User: Which surface of this MarR family winged helix-turn-helix transcriptional regulator from Akkermansia muciniphila does my nanobody cover?

Target: MSKESVNIHVNNYCQLRDKQYAVYTEYARKHGLTTKELFILDIIYFAQDGCTQAGICERLSATKQTVSAAIKKFWKLGYLSFEESKTDRRIRLIRFTAAGKEYVERIIPLPRRRKTTPWRN

Starting nanobody: EVQLQASGGGLVQAGGSLRLSCAASGSTDDIFAMAWYRQSPGKERELVAKSDIVGTSYADSVKGRFTISNDAAKNTVDLQMNSLKPEDTAVYYCNAEFFDDDDVEYGWSSVWGQGTQVTVSS

Modelled complex:
Amino acid sequence: MSKESVNIHVNNYCQLRDKQYAVYTEYARKHGLTTKELFILDIIYFAQDGCTQAGICERLSATKQTVSAAIKKFWKLGYLSFEESKTDRRIRLIRFTAAGKEYVERIIPLPRRRKTTPWRN
Amino acid sequence: EVQLQASGGGLVQAGGSLRLSCAASGSTDDIFAMAWYRQSPGKERELVAKSDIVGTSYADSVKGRFTISNDAAKNTVDLQMNSLKPEDTAVYYCNAEFFDDDDVEYGWSSVWGQGTQVTVSS
Repeated sequence: MSKESVNIHVNNYCQLRDKQYAVYTEYARKHGLTTKELFILDIIYFAQDGCTQAGICERLSATKQTVSAAIKKFWKLGYLSFEESKTDRRIRLIRFTAAGKEYVERIIPLPRRRKTTPWRN
Repeated sequence: EVQLQASGGGLVQAGGSLRLSCAASGSTDDIFAMAWYRQSPGKERELVAKSDIVGTSYADSVKGRFTISNDAAKNTVDLQMNSLKPEDTAVYYCNAEFFDDDDVEYGWSSVWGQGTQVTVSS
């Protein structure tokens, strides 16, 4: 593959990535969310065994302040609960409440909700 | 800052009742769970009852006799203790778990109230 051909592929990928992000941003705005908040809800929804703030930060390369603020917001709305880890009592696993699951399922499309957790790691 | 004030302990005869109350003050908007623990002489502190957004839970030894109630608007948690037994004699402590942005590793912390003595005579 020539150097010119590789550069064209990289440019096309970056443009597609930017368009995809804009779609997610508009979708998040329609639901009263930031794009980061939408992604945080998505991670929590597909985390079958629960997830931690640190895991969300790592997955999204997001600041602790950004993730913490979103977690507090959704907890304050009654959507999140915390379960003590069986192996380390200092760890809290984030889960949806029944109300939170109903809320997020109105946002996440049916085909994605029916799949097993494709982003499990 | 979160501070806890516990009250309601005392001396009661077996079969009697007491009500403990715990009030949180300070940065109370960040509290996500409140609980009662107790410690008898020579034993480790044990969870008695806990209240959070999903509901309440109890130690097996107090189920059916103790009731925890939470007023989220006032950030208080009360423990109604009925059918008290001598083995319920302990120092009772309230506990609050809260979001802590300064805790880099976990993002949460807890605080303890002062103990209140409950003594159940036979």

Model: It covers a helix bearing the target's Lys64, Lys72 and Trp75, and neighbouring strands and a loop bearing its Phe82, Arg90 and Arg92. Structures, and each edit's effect on binding, are computed rather than measured. Numbering is sequential along each chain, and residues not marked as the target's are the binder's. The parent is the best design so far.

User: What does Asp103→Gly/Tyr106→Gly do in CDR3?

Model: Predicted affinity falls, so the parent stays. Asp103 forms a salt bridge with target Arg90, and Tyr106 rests against target Arg90 and Ile91. Glycines remove those side chains and may loosen the loop; this design cannot be placed reliably.

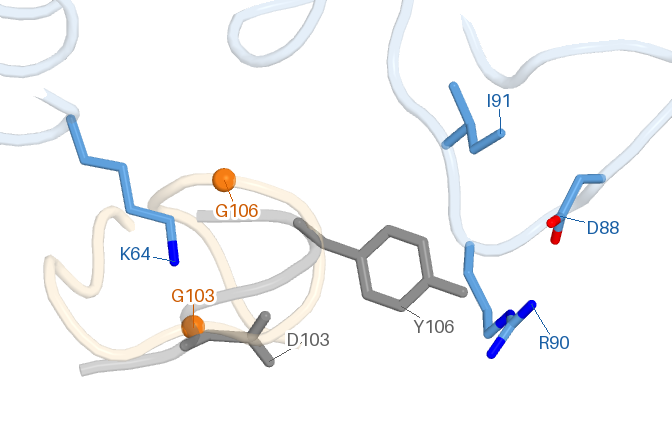
Asp103→Gly/Tyr106→Gly near target Arg90 and Ile91, with old side chains gray, new ones orange and target residues blue. Dashes in these pictures mark polar contacts in a single prediction; the text counts only contacts that most of the models share.

User: And Trp108→Phe?

Model: It comes out ahead in the prediction and becomes the parent. In CDR3, Trp108 lies against target Arg90 and Arg92, hydrogen bonding to the former's backbone. Phenylalanine loses that bond and meets target Phe82 and Arg92. Tyr106 gains a hydrogen bond to target Arg90, while Asp103 loses its salt bridge. Aromatic contact may compensate in this setting.

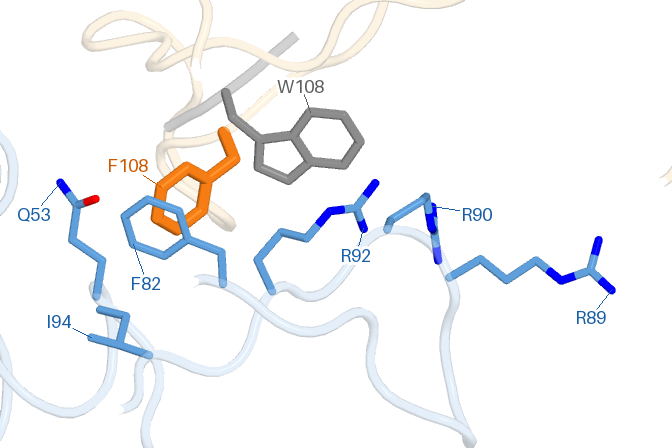
Trp108→Phe beside target Phe82, Arg90 and Arg92.

User: What about Ile53→Arg/Val54→Arg in CDR2?

Model: Predicted affinity rises, and both edits carry forward. Ile53 touches target Trp75, Gly78 and Ser81, while Val54 only grazes that serine. Arg53 hydrogen bonds to the backbone of target Trp75 and Leu80, and Arg54 to that of target Phe82, though Asp101 loses its bond to target Ser68. Long donors plausibly suit this exposed backbone, but neither edit can be credited alone.

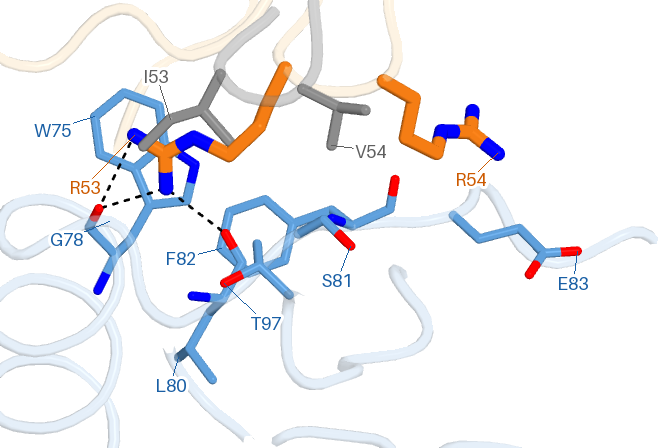
Ile53→Arg/Val54→Arg with target Trp75, Leu80, Ser81 and Phe82.

User: How does Phe108→Trp fare on this parent?

Model: The predicted effect is positive, so tryptophan returns. It trades contact with target Phe82 for its earlier contact and backbone bond with target Arg90, and Lys50 gains a salt bridge to target Glu84. The preferred ring apparently depends on the CDR2 sequence, though the contacts do not show why.

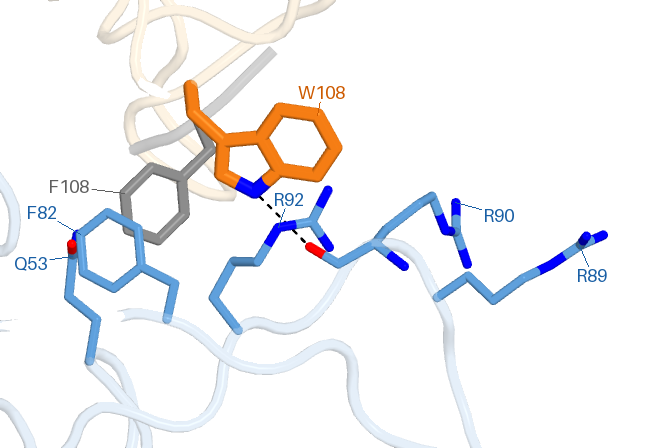
Phe108→Trp among target Phe82, Arg90 and Arg92.

User: What happens with Phe32→Ser in CDR1?

Model: Predicted affinity falls sharply, and Phe32 stays. Serine still touches target Trp75 and Phe82, but presumably covers their rings poorly. The Lys50 salt bridge also disappears, as does Arg53's bond to target Leu80.

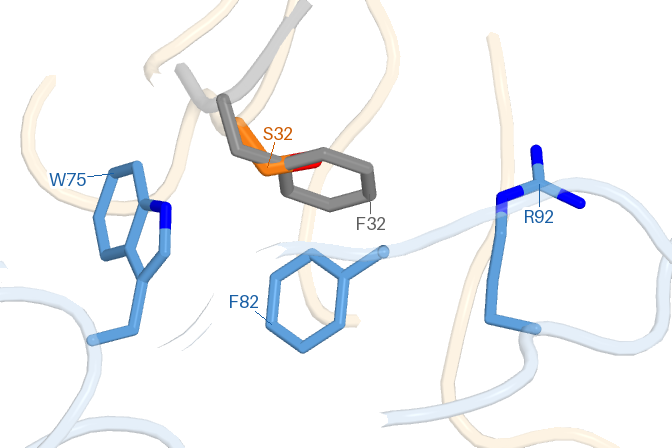
Phe32→Ser next to target Trp75 and Phe82.

User: And Arg53→Lys/Arg54→Ser?

Model: This design comes out behind in the prediction, so the arginines remain. Lys53 touches target Trp75 without arginine's backbone bonds, while Ser54 hydrogen bonds to target Ser81 but leaves target Glu83. Asp30's salt bridges to target Lys72 and Lys76 also go. Positive charge alone may not replace arginine's branched donor group, although the paired edits leave that uncertain.

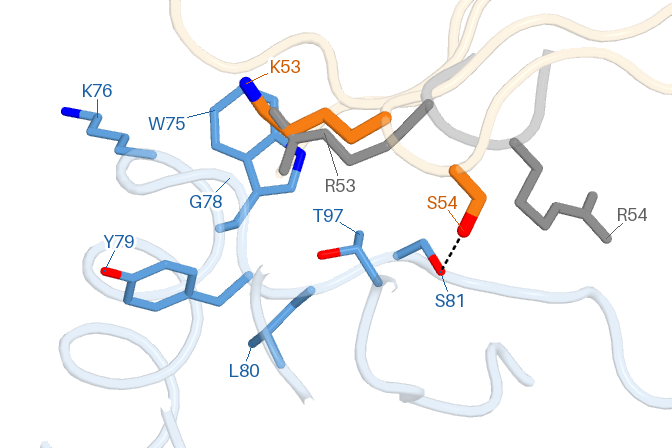
Arg53→Lys/Arg54→Ser near target Trp75, Leu80 and Ser81.

User: What does Arg54→Tyr/Trp108→Asp give?

Model: A strongly negative predicted effect, and neither edit is kept. In the parent, Arg54 meets target Ser81 and Glu83, and Trp108 covers target Arg90 and Arg92. No dependable arrangement emerges for the new design. Losing the large ring is a plausible cause, despite aspartate's complementary charge.

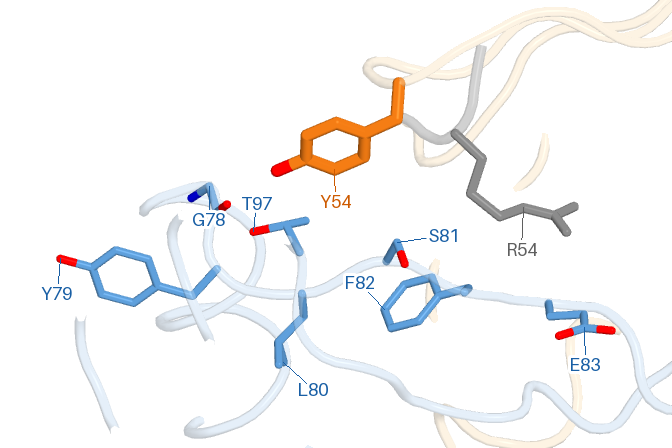
Arg54→Tyr, laid onto the parent's pose, near target Ser81 and Glu83.

User: How about Ile31→Asp/Tyr106→Gln?

Model: It comes out far behind in the prediction and is dropped. Ile31 only brushes target Trp75, whereas Asp31 forms a salt bridge with target Lys76. Gln106 replaces ring contact with target Arg90 by a bond to its backbone. However, the binder shifts, Asp30 loses its salt bridges and Phe32 leaves target Trp75, which probably outweighs the new polar contacts.

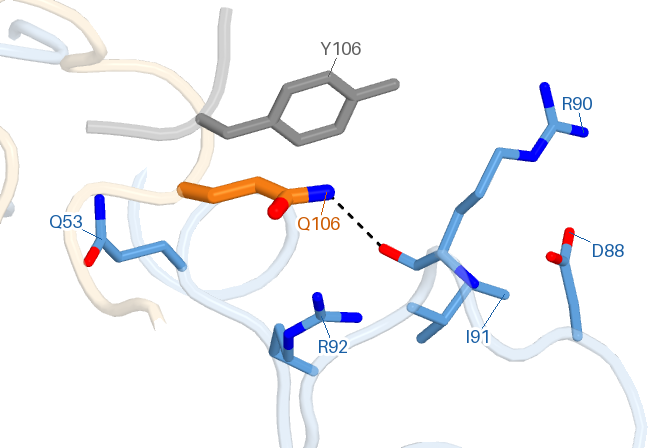
Tyr106→Gln beside target Arg90 and Ile91.

User: What about Phe32→Leu?

Model: Predicted affinity falls steeply, so the parent stands. Leucine touches target Trp75 and Phe82 just as phenylalanine does, so the contacts alone do not explain it. Together with serine, it suggests that a flat aromatic ring matters here, beyond hydrophobicity.

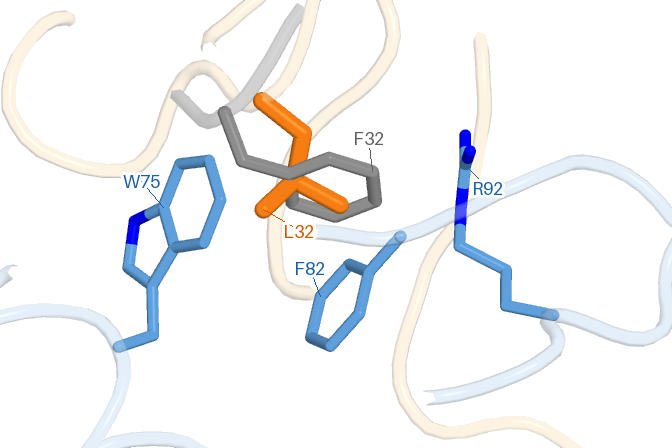
Phe32→Leu with target Trp75, Phe82 and Arg92.

User: And Ile31→Tyr?

Model: The predicted effect is strongly negative, and Ile31 stays. Either side chain scarcely reaches target Trp75. Elsewhere, Asp101 and Tyr106 gain hydrogen bonds while Lys50 loses its salt bridge, which offers no clear explanation. Isoleucine might help shape CDR1.

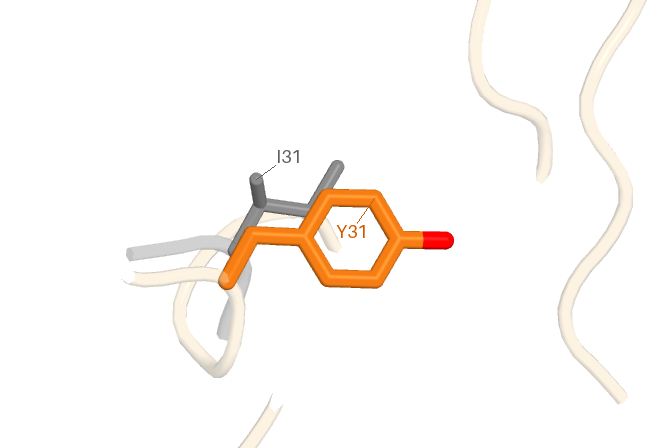
Ile31→Tyr, with no target residue close enough to draw.

User: What does Glu97→Lys/Asp103→Glu do?

Model: Predicted affinity rises, making this the parent. In CDR3, Glu97 pairs with target Arg92 but sits near the like-charged target Glu84. Lys97 pairs with that glutamate in place of Lys50, although it approaches target Arg89. Lys50 no longer crowds target Arg92, which Phe32 now touches. Position 103 has no steady contact either way, so the charge reversal is the likelier contributor, though it is not isolated.

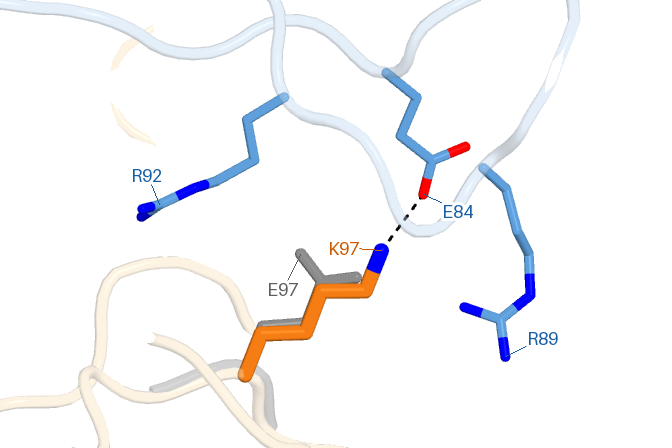
Glu97→Lys among target Glu84, Arg89 and Arg92.

User: How does Phe99→Tyr fare?

Model: It lands far behind in the prediction and is not kept. Both rings sit against target Lys72, Trp75 and Phe82, but with tyrosine, Lys97 loses its salt bridge and nears target Arg92. The added hydroxyl may disturb the fit of CDR3 against this aromatic patch.

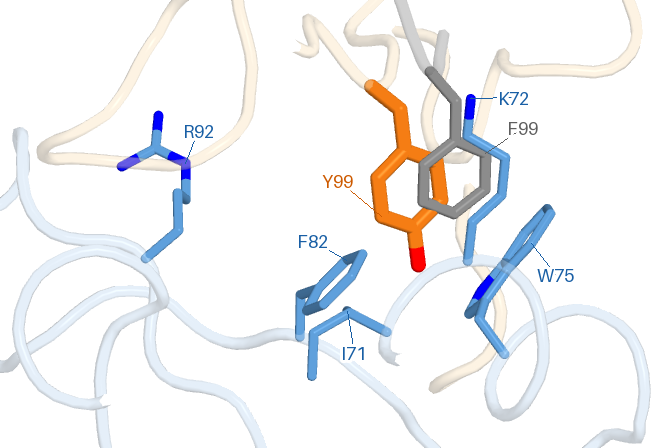
Phe99→Tyr beside target Lys72, Trp75 and Phe82.

User: And Trp108→Ser?

Model: Predicted affinity falls a long way, so Trp108 remains. The design has no trustworthy placement. Serine is probably too small to cover the flat ends of target Arg90 and Arg92 as tryptophan can.

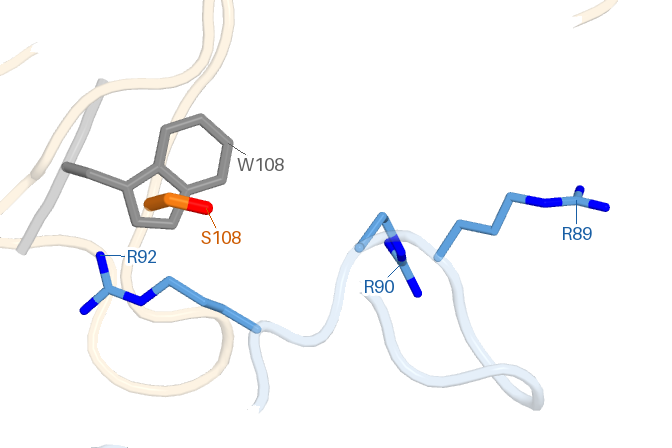
Trp108→Ser near target Arg89, Arg90 and Arg92.

User: What happens with Gly107→Tyr?

Model: The predicted effect is large and negative; glycine stays. Gly107 skims target Gln53 and Ser68, and with tyrosine the binder's position becomes uncertain. There may be no room for a ring, or CDR3 may need glycine's backbone freedom.

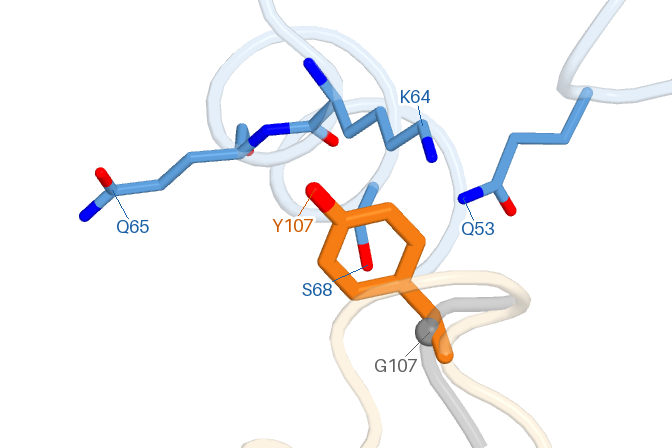
Gly107→Tyr with target Gln53, Lys64 and Ser68.

User: What about Asp29→Tyr/Tyr106→Asn?

Model: This pair comes out far behind in the prediction and is discarded. In the parent, Asp29 of CDR1 lightly touches target Trp75 and Lys76, and Tyr106 leans on target Arg90. The new contacts cannot be assigned reliably. Losing either the ring or an acid near a basic surface could contribute.

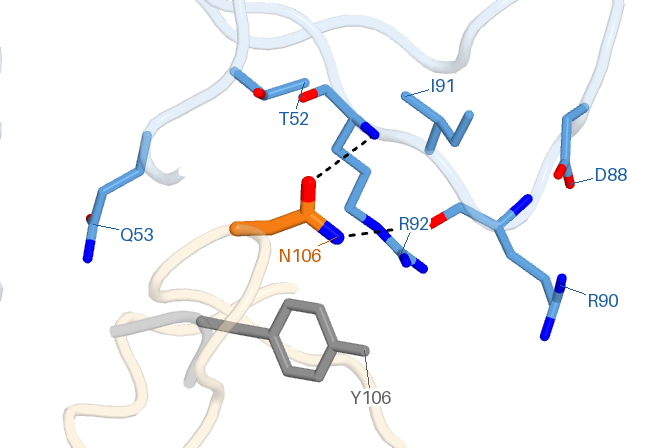
Tyr106→Asn near target Arg90, Ile91 and Arg92.

User: And Glu105→Tyr?

Model: Predicted affinity falls, leaving the parent unchanged. Glu105 in CDR3 forms a salt bridge with target Lys64, which tyrosine hardly reaches. The lost charge pairing is the likely cost.

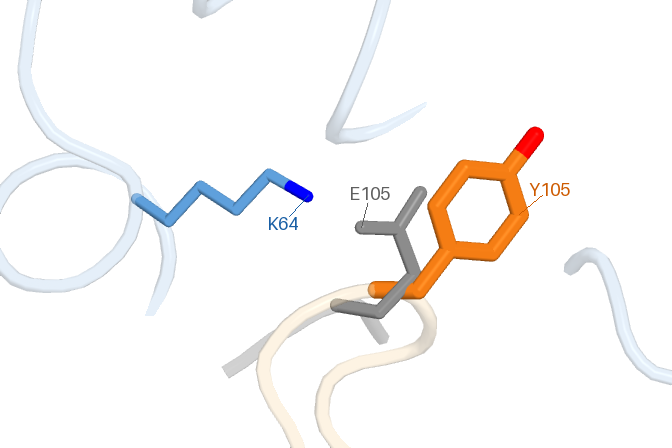
Glu105→Tyr beside target Lys64.

User: Which design is best overall?

Model: The one carrying Ile53→Arg/Val54→Arg/Glu97→Lys/Asp103→Glu. It comes out far ahead of the start in the prediction, with a confidently modelled interface.

Its sequence: EVQLQASGGGLVQAGGSLRLSCAASGSTDDIFAMAWYRQSPGKERELVAKSDRRGTSYADSVKGRFTISNDAAKNTVDLQMNSLKPEDTAVYYCNAKFFDDDEVEYGWSSVWGQGTQVTVSS

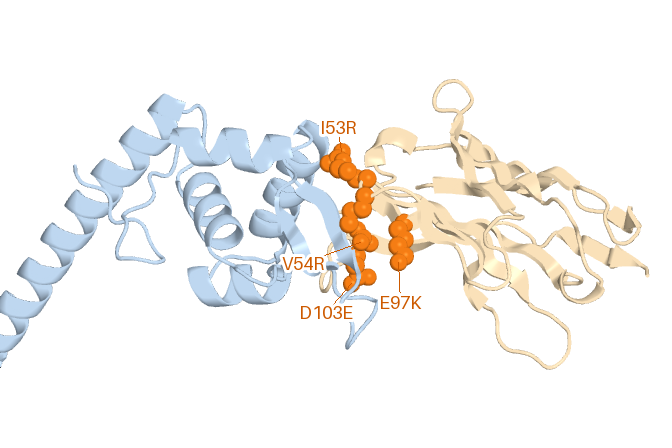
The whole final complex, with the target pale blue, the binder pale orange and side chains that differ from the start as orange spheres.

User: What does this target want from a binder?

Model: The predictions favor phenylalanines at binder positions 32 and 99 against target Trp75 and Phe82, and a large aromatic at 108, tryptophan in this design, against target Arg90 and Arg92. Around that core they favor acids facing lysines: Asp30 toward target Lys72 and Lys76, Asp101 toward target Lys72, and Glu105 toward target Lys64, though only Glu105 is edited directly. Paired edits support arginines at 53 and 54, Lys97 opposite target Glu84, and keeping Tyr106.

They disfavor small polar replacements for the aromatic residues, even the modest edits Phe32→Leu and Phe99→Tyr, and tyrosine in place of Ile31 or Gly107, however little those residues touch the target.